The surface covered by the binder spanned several β-strands, with their neighbouring loops and helices, on an iron-sulfur cluster assembly protein from Cytophagia. The binder was an antibody Fv, whose heavy (HC) and light (LC) chains are each numbered sequentially here. None of these antibodies was made or assayed, and all structures and binding effects were computed.

Target sequence: MENPIQITDKAKLEIVTTLEANKIPDTYGLRVGLRGGGCSGTFLLGFDTASDADQVYKIDGIKVIIDKRHLMYVLGVLVDYEEGMNGSGYTVSSLEKK

Starting antibody: VH: EVQLLESGGGLVRPGGSLRLSCAASEFPIGFNVMVWVRQAPGKGLEWVSAINVPQNQPYYADSVKSRFTISRDNSKNTLYLQMNSLRAEDTAVYYCARLSLRRSLAIDLWGRGTLVTVSS VL: QSVLTQPPSVSAAPGQKVAVSCSGSSSNIGAYAVSWYQQLPGTAPKLLIYDDNKRPSGIPDRFSGSKSGTSATLGITGLQTGDEADYYCGTEDSITDETVFGGGTRLTVL

Modelled complex:
């Protein structure tokens, strides 16, 4: 399995722009995770560094960090970026088919 | 330096409104789970509201639901709490704070707080 | 009406040790990592312990945390007068989907 998640071109551009604008060190990557247990459907995003508890991927030049405990729950997730009622922001959705 | 600075507190009568602001320095507020925590005079800490990164999903304590609205403006790097229909029990110091994902959602950064007094 | 239960106060002499307890349930301490916060008089809280037992940079090792079942404990050894503060435990709660705190414990160093 090459890439556990997908990142749209809009999200990639926003991630790169944000990392550069805020001078975020190269040791940071995009963390994709879950709040609490695995069944809530509530995804979390943030910039973070990795530890031994994480699996690290390189997806379209973006370092992606996923806690090993979350891997099976985040497979097939799409990270996008869009305008919304609560302002501009990332979206995280499941692309899972039957 | 990495910091949070709240403003907008003050004295207001019951039924009134206030808007709190929280300016973040040297980290992107839009890439962090942000929270409001309040502390009534002489009392403990009480979680009030949070805003998640995906979809800017907001969360509220039952005691403030429908009266308070959390939001942020990433271009200004600022978090907001709109407080409507204020009550005496809303009197507190309001802290802006940041949750750390790698620290299992512990609060790793707190603002100085801003005092809201709701009194007739 | 704190979700997590802490004693209202603890005290000990300088150089001694003290433990602050935090009691919760299977929906909070039993399910999620516990953090501890120090609030010195007139200041904002500061993170003291995260992930049950880890210290952020700058916190001396005389502060420690542990968790067993639905209870957590903050340990402080080598007490100093500068440790007089309120201490709060915090965690997540799966029933409310909220961050929850203990009622706080006032430490006095006699």
């Amino acid at each position: 399995m090459e890439n556990p998640i997908q990142i749209t071109d809009k999200a990639k551009l926003e991630i790169v722009t944000t990392l550069e604008a805020n001078k975020i060190p190269d040791t940071y990557g995009l963390r994709v995770g879950l709040r609490g247990g695995g069944c809530s459907g509530t995804f979390l995003l943030g910039f973070d560094t990795a530890s031994d508890a994480d699996q690290v991927y390189k997806i379209d030049g973006i370092k992606v960090i996923i806690d090993k405990r979350h891997l099976m729950y985040v497979l097939g997730v799409l990270v996008d970026y869009e305008e919304g009622m609560n302002g501009s922001g990332y979206t995280v959705s499941s692309l899972e088919k039957k | 330096e990495v910091q949070l600075l709240e403003s907008g507190g003050g004295l207001v009568r019951p039924g009134g409104s206030l808007r709190l602001s929280c300016a973040a320095s040297e980290f992107p507020i839009g890439f962090n789970v942000m929270v409001w925590v309040r502390q009534a005079p002489g009392k403990g800490l009480e979680w009030v509201s949070a805003i998640n990164v995906p979809q800017n999903q907001p969360y509220y304590a039952d005691s403030v639901k429908s009266r308070f609205t959390i939001s942020r403006d990433n271009s200004k790097n600022t978090l907001y709490l709109q407080m409507n229909s204020l009550r005496a029990e809303d009197t507190a110091v309001y802290y802006c704070a940041r949750l750390s994902l790698r620290r299992s959602l512990a609060i790793d950064l707190w603002g100085r707080g801003t005092l809201v007094t709701v009194s007739s | 009406q704190s979700v997590l239960t802490q004693p209202p106060s603890v005290s000990a002499a300088p150089g001694q040790k003290v433990a602050v307890s935090c009691s919760g349930s299977s929906s909070n301490i039993g399910a999620y990592a516990v953090s501890w916060y120090q609030q010195l008089p007139g200041t904002a809280p500061k993170l003291l312990i995260y992930d049950d037992n880890k210290r952020p940079s700058g916190i001396p090792d005389r502060f420690s945390g542990s968790k067993s079942g639905t209870s957590a404990t903050l340990g402080i050894t080598g007490l100093q007068t500068g440790d007089e503060a309120d201490y709060y435990c915090g965690t997540e709660d799966s029933i409310t989907d909220e961050t929850v705190f203990g009622g706080g414990t006032r430490l006095t160093v006699l």

The starting antibody, which could not be placed reliably on the target, served as the first baseline. Each design was built on the baseline of the moment and compared with it.

After HC P28L, in CDR-H1, the binder was predicted to bind about as before. Neither the proline nor the leucine version had a dependable pose, so no contacts could be compared, and the baseline stood.

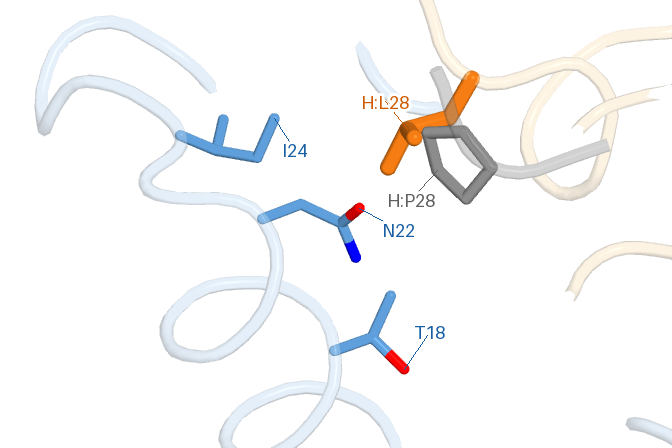
HC P28L is shown near target T18, N22 and I24, with the old side chain gray, the new one orange and target residues blue. The close-ups each come from a single predicted structure, whose polar contacts are dashed; the discussion ignores those that don't recur across predictions.

With HC V53R in place, the binder was expected to hold the target more loosely. A small hydrophobic residue in CDR-H2 had become long and charged, but with both poses uncertain, no contact explained the loss. Valine stayed.

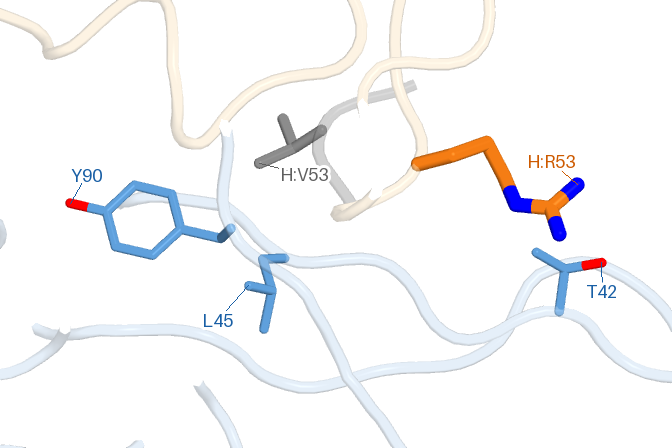
HC V53R is shown with target T42, L45 and Y90.

The HC N52E substitution enhanced predicted affinity. A well-defined pose emerged, in which this CDR-H2 glutamate formed a salt bridge with target R35 and packed against L44, both on strands. Pairing a carboxylate with the arginine, as neutral asparagine could not, probably helped fix the antibody's position. This design became the baseline.

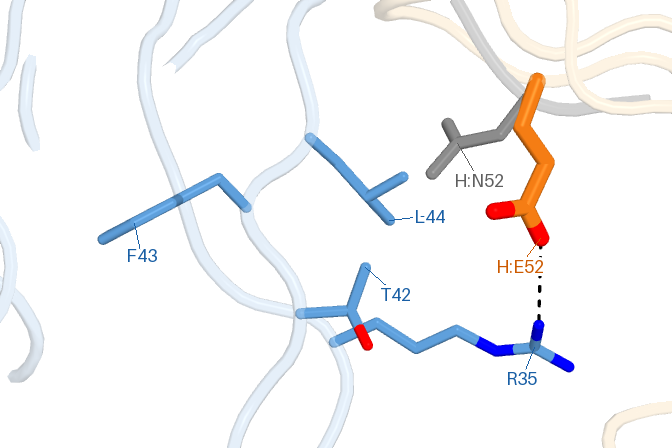
HC N52E is shown with target R35, T42, F43 and L44.

Computed affinity after LC D97N stood level with that of the baseline. The CDR-L3 aspartate had a backbone hydrogen bond involving target R35, whereas asparagine only grazed that residue. The bond apparently contributed little, and the substitution was not kept.

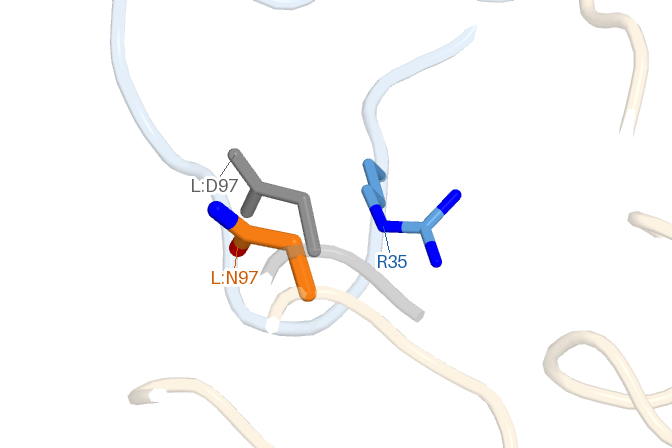
LC D97N is shown with target R35.

After HC P28S, the modelled binder bound far more loosely. In the baseline, the proline rested against target T18 on a helix, I24 on a loop and F47 on a strand. With serine, the pose became uncertain. A small polar residue probably offered too little to this largely nonpolar patch, and proline was retained.

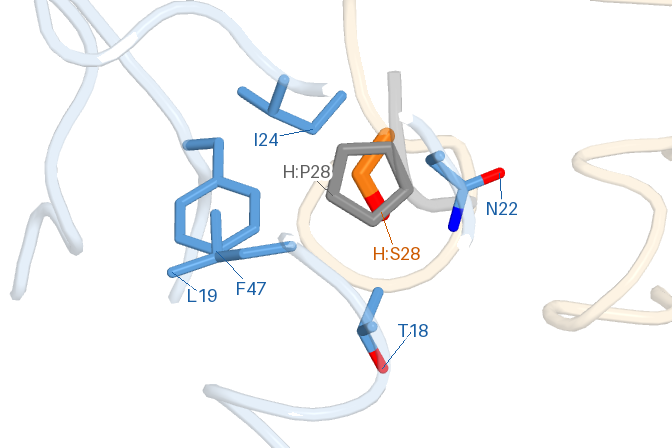
HC P28S is shown with target T18, L19, N22, I24 and F47.

Once HC N32L was introduced, predicted binding weakened. The CDR-H1 asparagine had only brushed target L45 and F47, yet the leucine design lacked a reliable pose. Such faint contacts did not explain the loss, though asparagine may have helped shape its own loop. The baseline was unchanged.

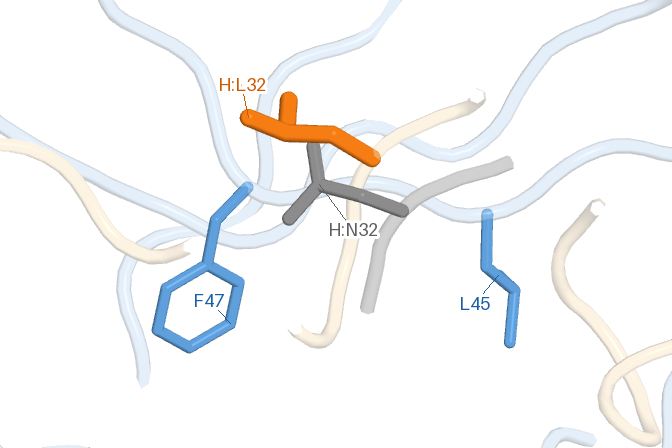
HC N32L is shown with target L45 and F47.

The LC E92Q substitution was neutral with respect to predicted affinity. In CDR-L3, a salt bridge to target R35 became a hydrogen bond. Elsewhere, HC L105 gained packing against target L44, while HC Q55 lost its backbone hydrogen bond with target Y90. A neutral partner for R35 seemed sufficient here, perhaps because HC E52 still supplied a charge. Glutamate stayed.

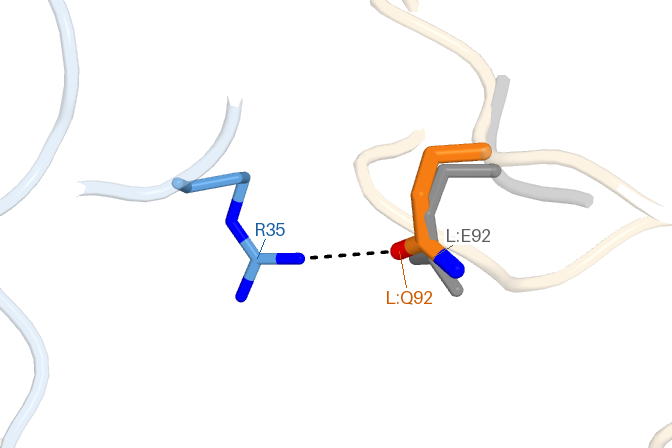
LC E92Q is shown with target R35.

Predicted affinity after HC P28L/P54Y stood far below that of the baseline. HC P28 had packed against target T18, I24 and F47, and HC P54, in CDR-H2, against the strand residues L44, L45, Y90, T91 and V92. The new design had no dependable pose and was dropped. Tyrosine may have crowded the strands, but the two substitutions could not be judged separately.

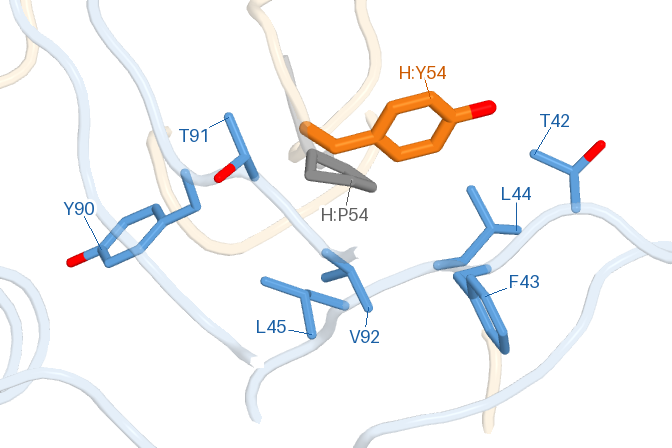
HC P54Y, laid onto the earlier design's pose, is shown with target T42, F43, L44, L45, Y90, T91 and V92.

After HC S100G, the binder was expected to bind much more loosely. This CDR-H3 serine had no persistent contact with the target, so lost contacts could not explain why the pose became uncertain. Glycine may have made the loop too flexible to position its other residues. Serine was kept.

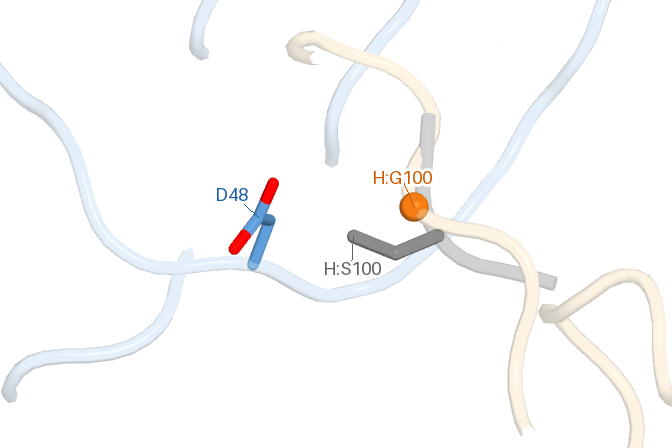
HC S100G is shown with target D48.

With HC P28I in place, the modelled binder held the target more loosely. Proline's packing against target T18, I24 and F47 gave way to an unreliable pose, although the setback was smaller than with serine. Nonpolar character alone was apparently not enough, and the β-branched shape may have fitted poorly. The baseline stood.

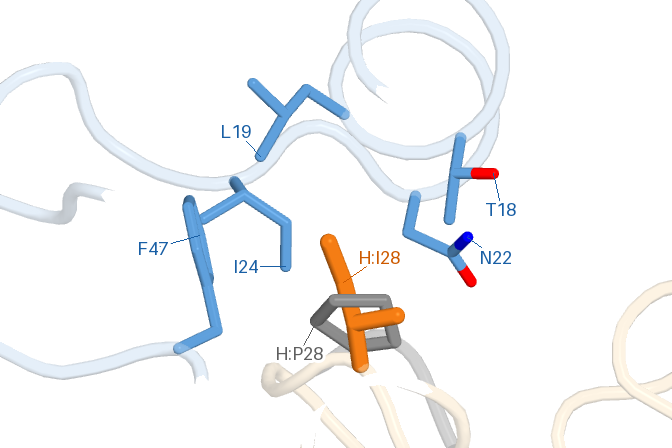
HC P28I is shown with target T18, L19, N22, I24 and F47.

The HC P54M substitution left predicted affinity about the same. Methionine kept proline's contact with target V92 and reached F43, but gave up L44, L45, Y90 and T91. Packing against target L44 was also lost by HC E52 and gained by HC L105. The flexible side chain seemed to trade one fit for a comparable one, and it was not carried forward.

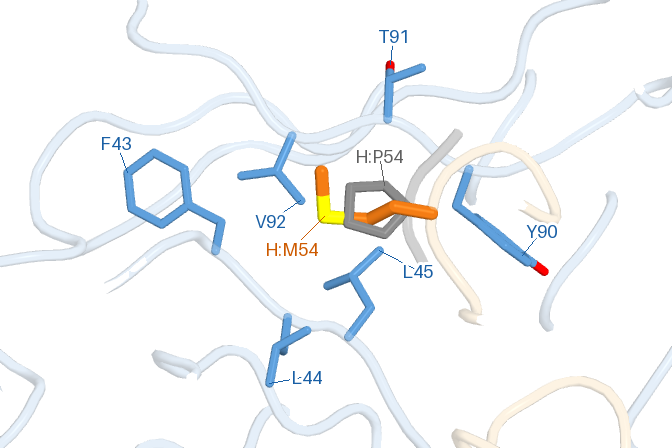
HC P54M is shown with target F43, L44, L45, Y90, T91 and V92.

Computed affinity after HC P28G fell far below that of the baseline. Glycine had no side chain to lay against target T18, I24 and F47, and no reliable pose remained. As with serine, lost packing and a looser backbone were plausible causes. Proline again stayed.

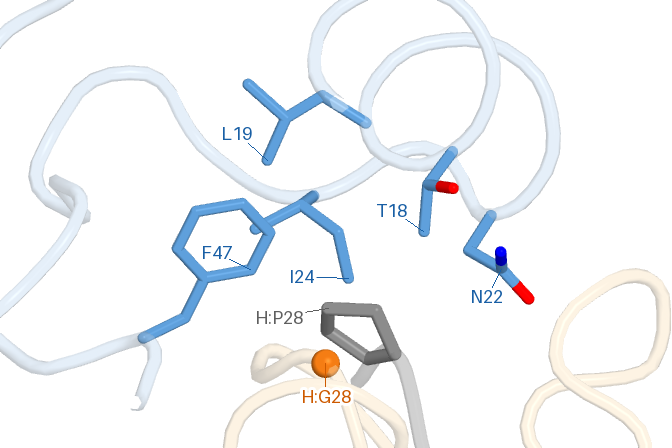
HC P28G is shown with target T18, L19, N22, I24 and F47.

After HC R102K, the binder was predicted to bind more tightly. The CDR-H3 arginine had packed against target D48, formed a salt bridge with it and hydrogen-bonded to the loop residue T49. Lysine lost the salt bridge but kept the other contacts, adding packing against target R31 and a hydrogen bond to the T49 backbone. Its smaller charged tip may have suited the loop better. This design became the baseline.

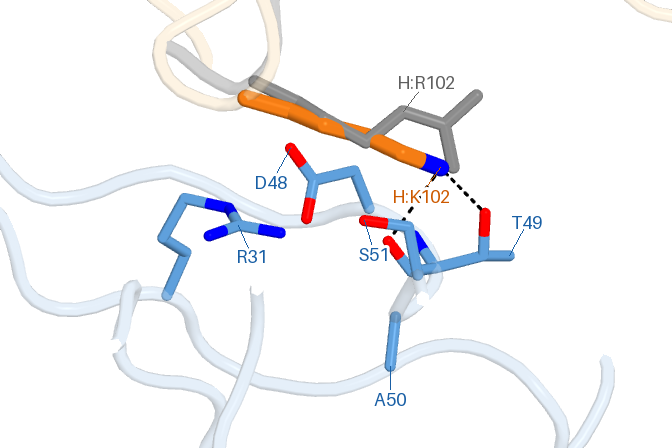
HC R102K is shown with target R31, D48, T49, A50 and S51.

Once HC P28L/P54A was introduced, the modelled binder held the target more tightly. Leucine packed against target N22 on the helix instead of T18, I24 and F47, while alanine kept L45 but gave up Y90, T91 and V92. HC F31 shifted from target I15, L30 and Y90 to L19 and I24, and HC S104 gained a hydrogen bond to target R69. The gain may have come from this resettling of the interface, and neither substitution could be credited alone. Both entered the baseline.

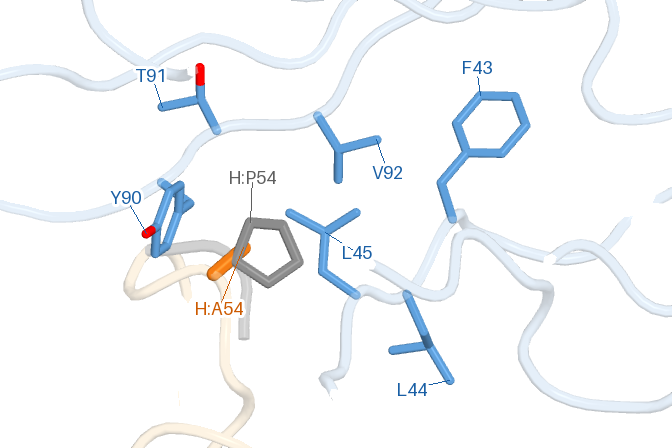
HC P54A is shown with target F43, L44, L45, Y90, T91 and V92.

The HC K102F substitution sharply reduced predicted affinity. Lysine had lain against target R31 and hydrogen-bonded to T49, including its backbone, whereas the phenylalanine design had no dependable pose. Unlike lysine or arginine, the aromatic ring offered neither a hydrogen-bond donor nor a positive charge, which probably left this polar site unsatisfied. Lysine was retained.

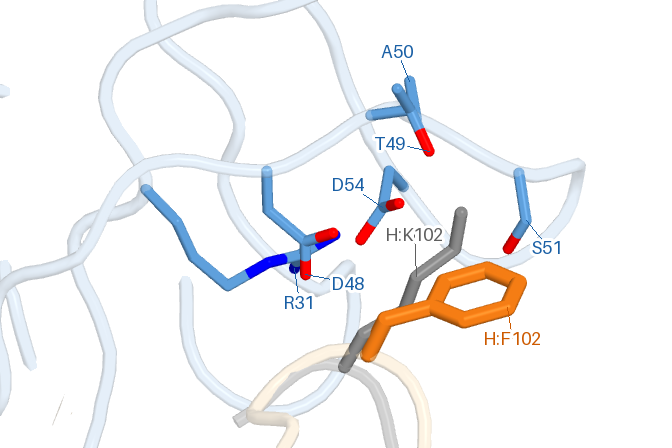
HC K102F is shown with target R31, D48, T49, A50, S51 and D54.

Expected affinity after HC Y59S was level with that of the baseline. The CDR-H2 tyrosine had only skimmed target T42, and serine made no lasting contact. The position appeared peripheral, and the substitution was not kept.

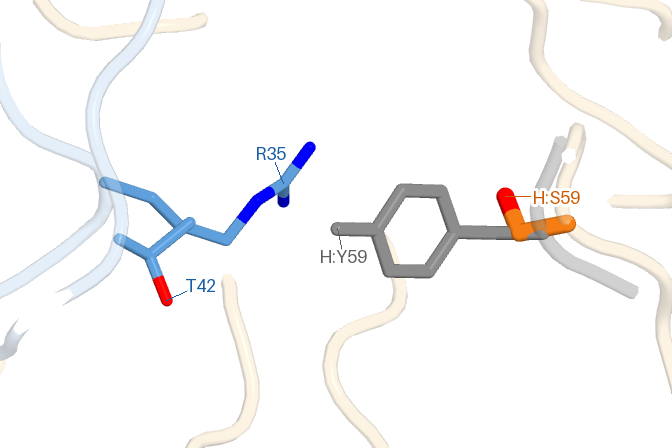
HC Y59S is shown with target R35 and T42.

After LC Y32N, the binder was predicted to bind more tightly. The CDR-L1 tyrosine had packed against target G36, in a glycine-rich loop, while asparagine hydrogen-bonded to that residue's backbone. LC D97 also gained packing against target R35. Glycine leaves its backbone accessible, which probably favored a compact amide over a bulky ring. This design became the baseline.

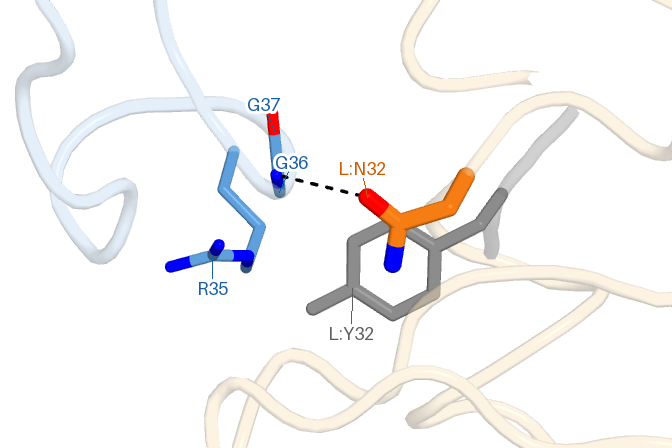
LC Y32N is shown with target R35, G36 and G37.

With HC S104G in place, the modelled binder held the target as before. The CDR-H3 serine's hydrogen bond to target R69, on a helix, disappeared, and glycine made no steady contact. That bond seemed dispensable, and the baseline kept its serine.

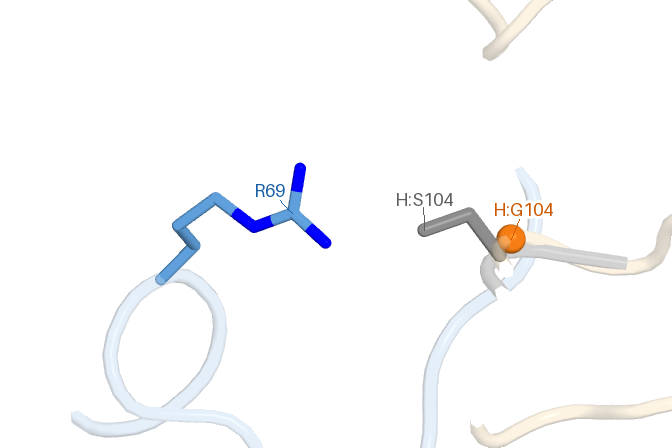
HC S104G is shown with target R69.

The best design overall carried HC P28L/N52E/P54A/R102K and LC Y32N. It had a well-defined modelled interface and was predicted to bind far better than the starting antibody.

Final antibody: VH: EVQLLESGGGLVRPGGSLRLSCAASEFLIGFNVMVWVRQAPGKGLEWVSAIEVAQNQPYYADSVKSRFTISRDNSKNTLYLQMNSLRAEDTAVYYCARLSLKRSLAIDLWGRGTLVTVSS VL: QSVLTQPPSVSAAPGQKVAVSCSGSSSNIGANAVSWYQQLPGTAPKLLIYDDNKRPSGIPDRFSGSKSGTSATLGITGLQTGDEADYYCGTEDSITDETVFGGGTRLTVL

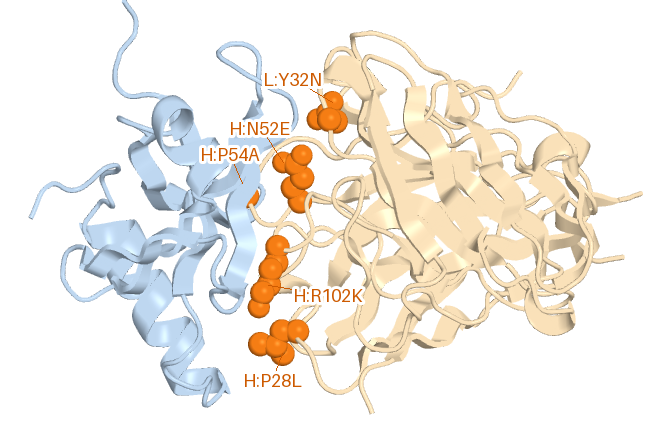
The whole final complex is shown with the target pale blue, the binder pale orange and the side chains that differ from the start as orange spheres.

On this target, the predictions favored nonpolar packing bordered by specific polar contacts. HC V53, A54, L101 and L105 covered the target's L44 and L45, while HC F31 lay against T18, L19, I24, Y28 and F47. Backbone hydrogen bonds joined HC F31 to target F47 and HC Q55 to target Y90. Around this core, the models preferred glutamate at HC 52 for target R35, lysine at HC 102 for target T49, and asparagine at LC 32 for the backbone of target G36. Leucine at HC 28 was favored together with alanine at HC 54, but not together with tyrosine.

The predictions argued against serine, glycine or isoleucine at HC 28, leucine at HC 32, arginine at HC 53, glycine at HC 100 and phenylalanine at HC 102. They were largely indifferent to the individual loss of the charge at LC 92 or LC 97, the ring at HC 59 or the hydroxyl at HC 104.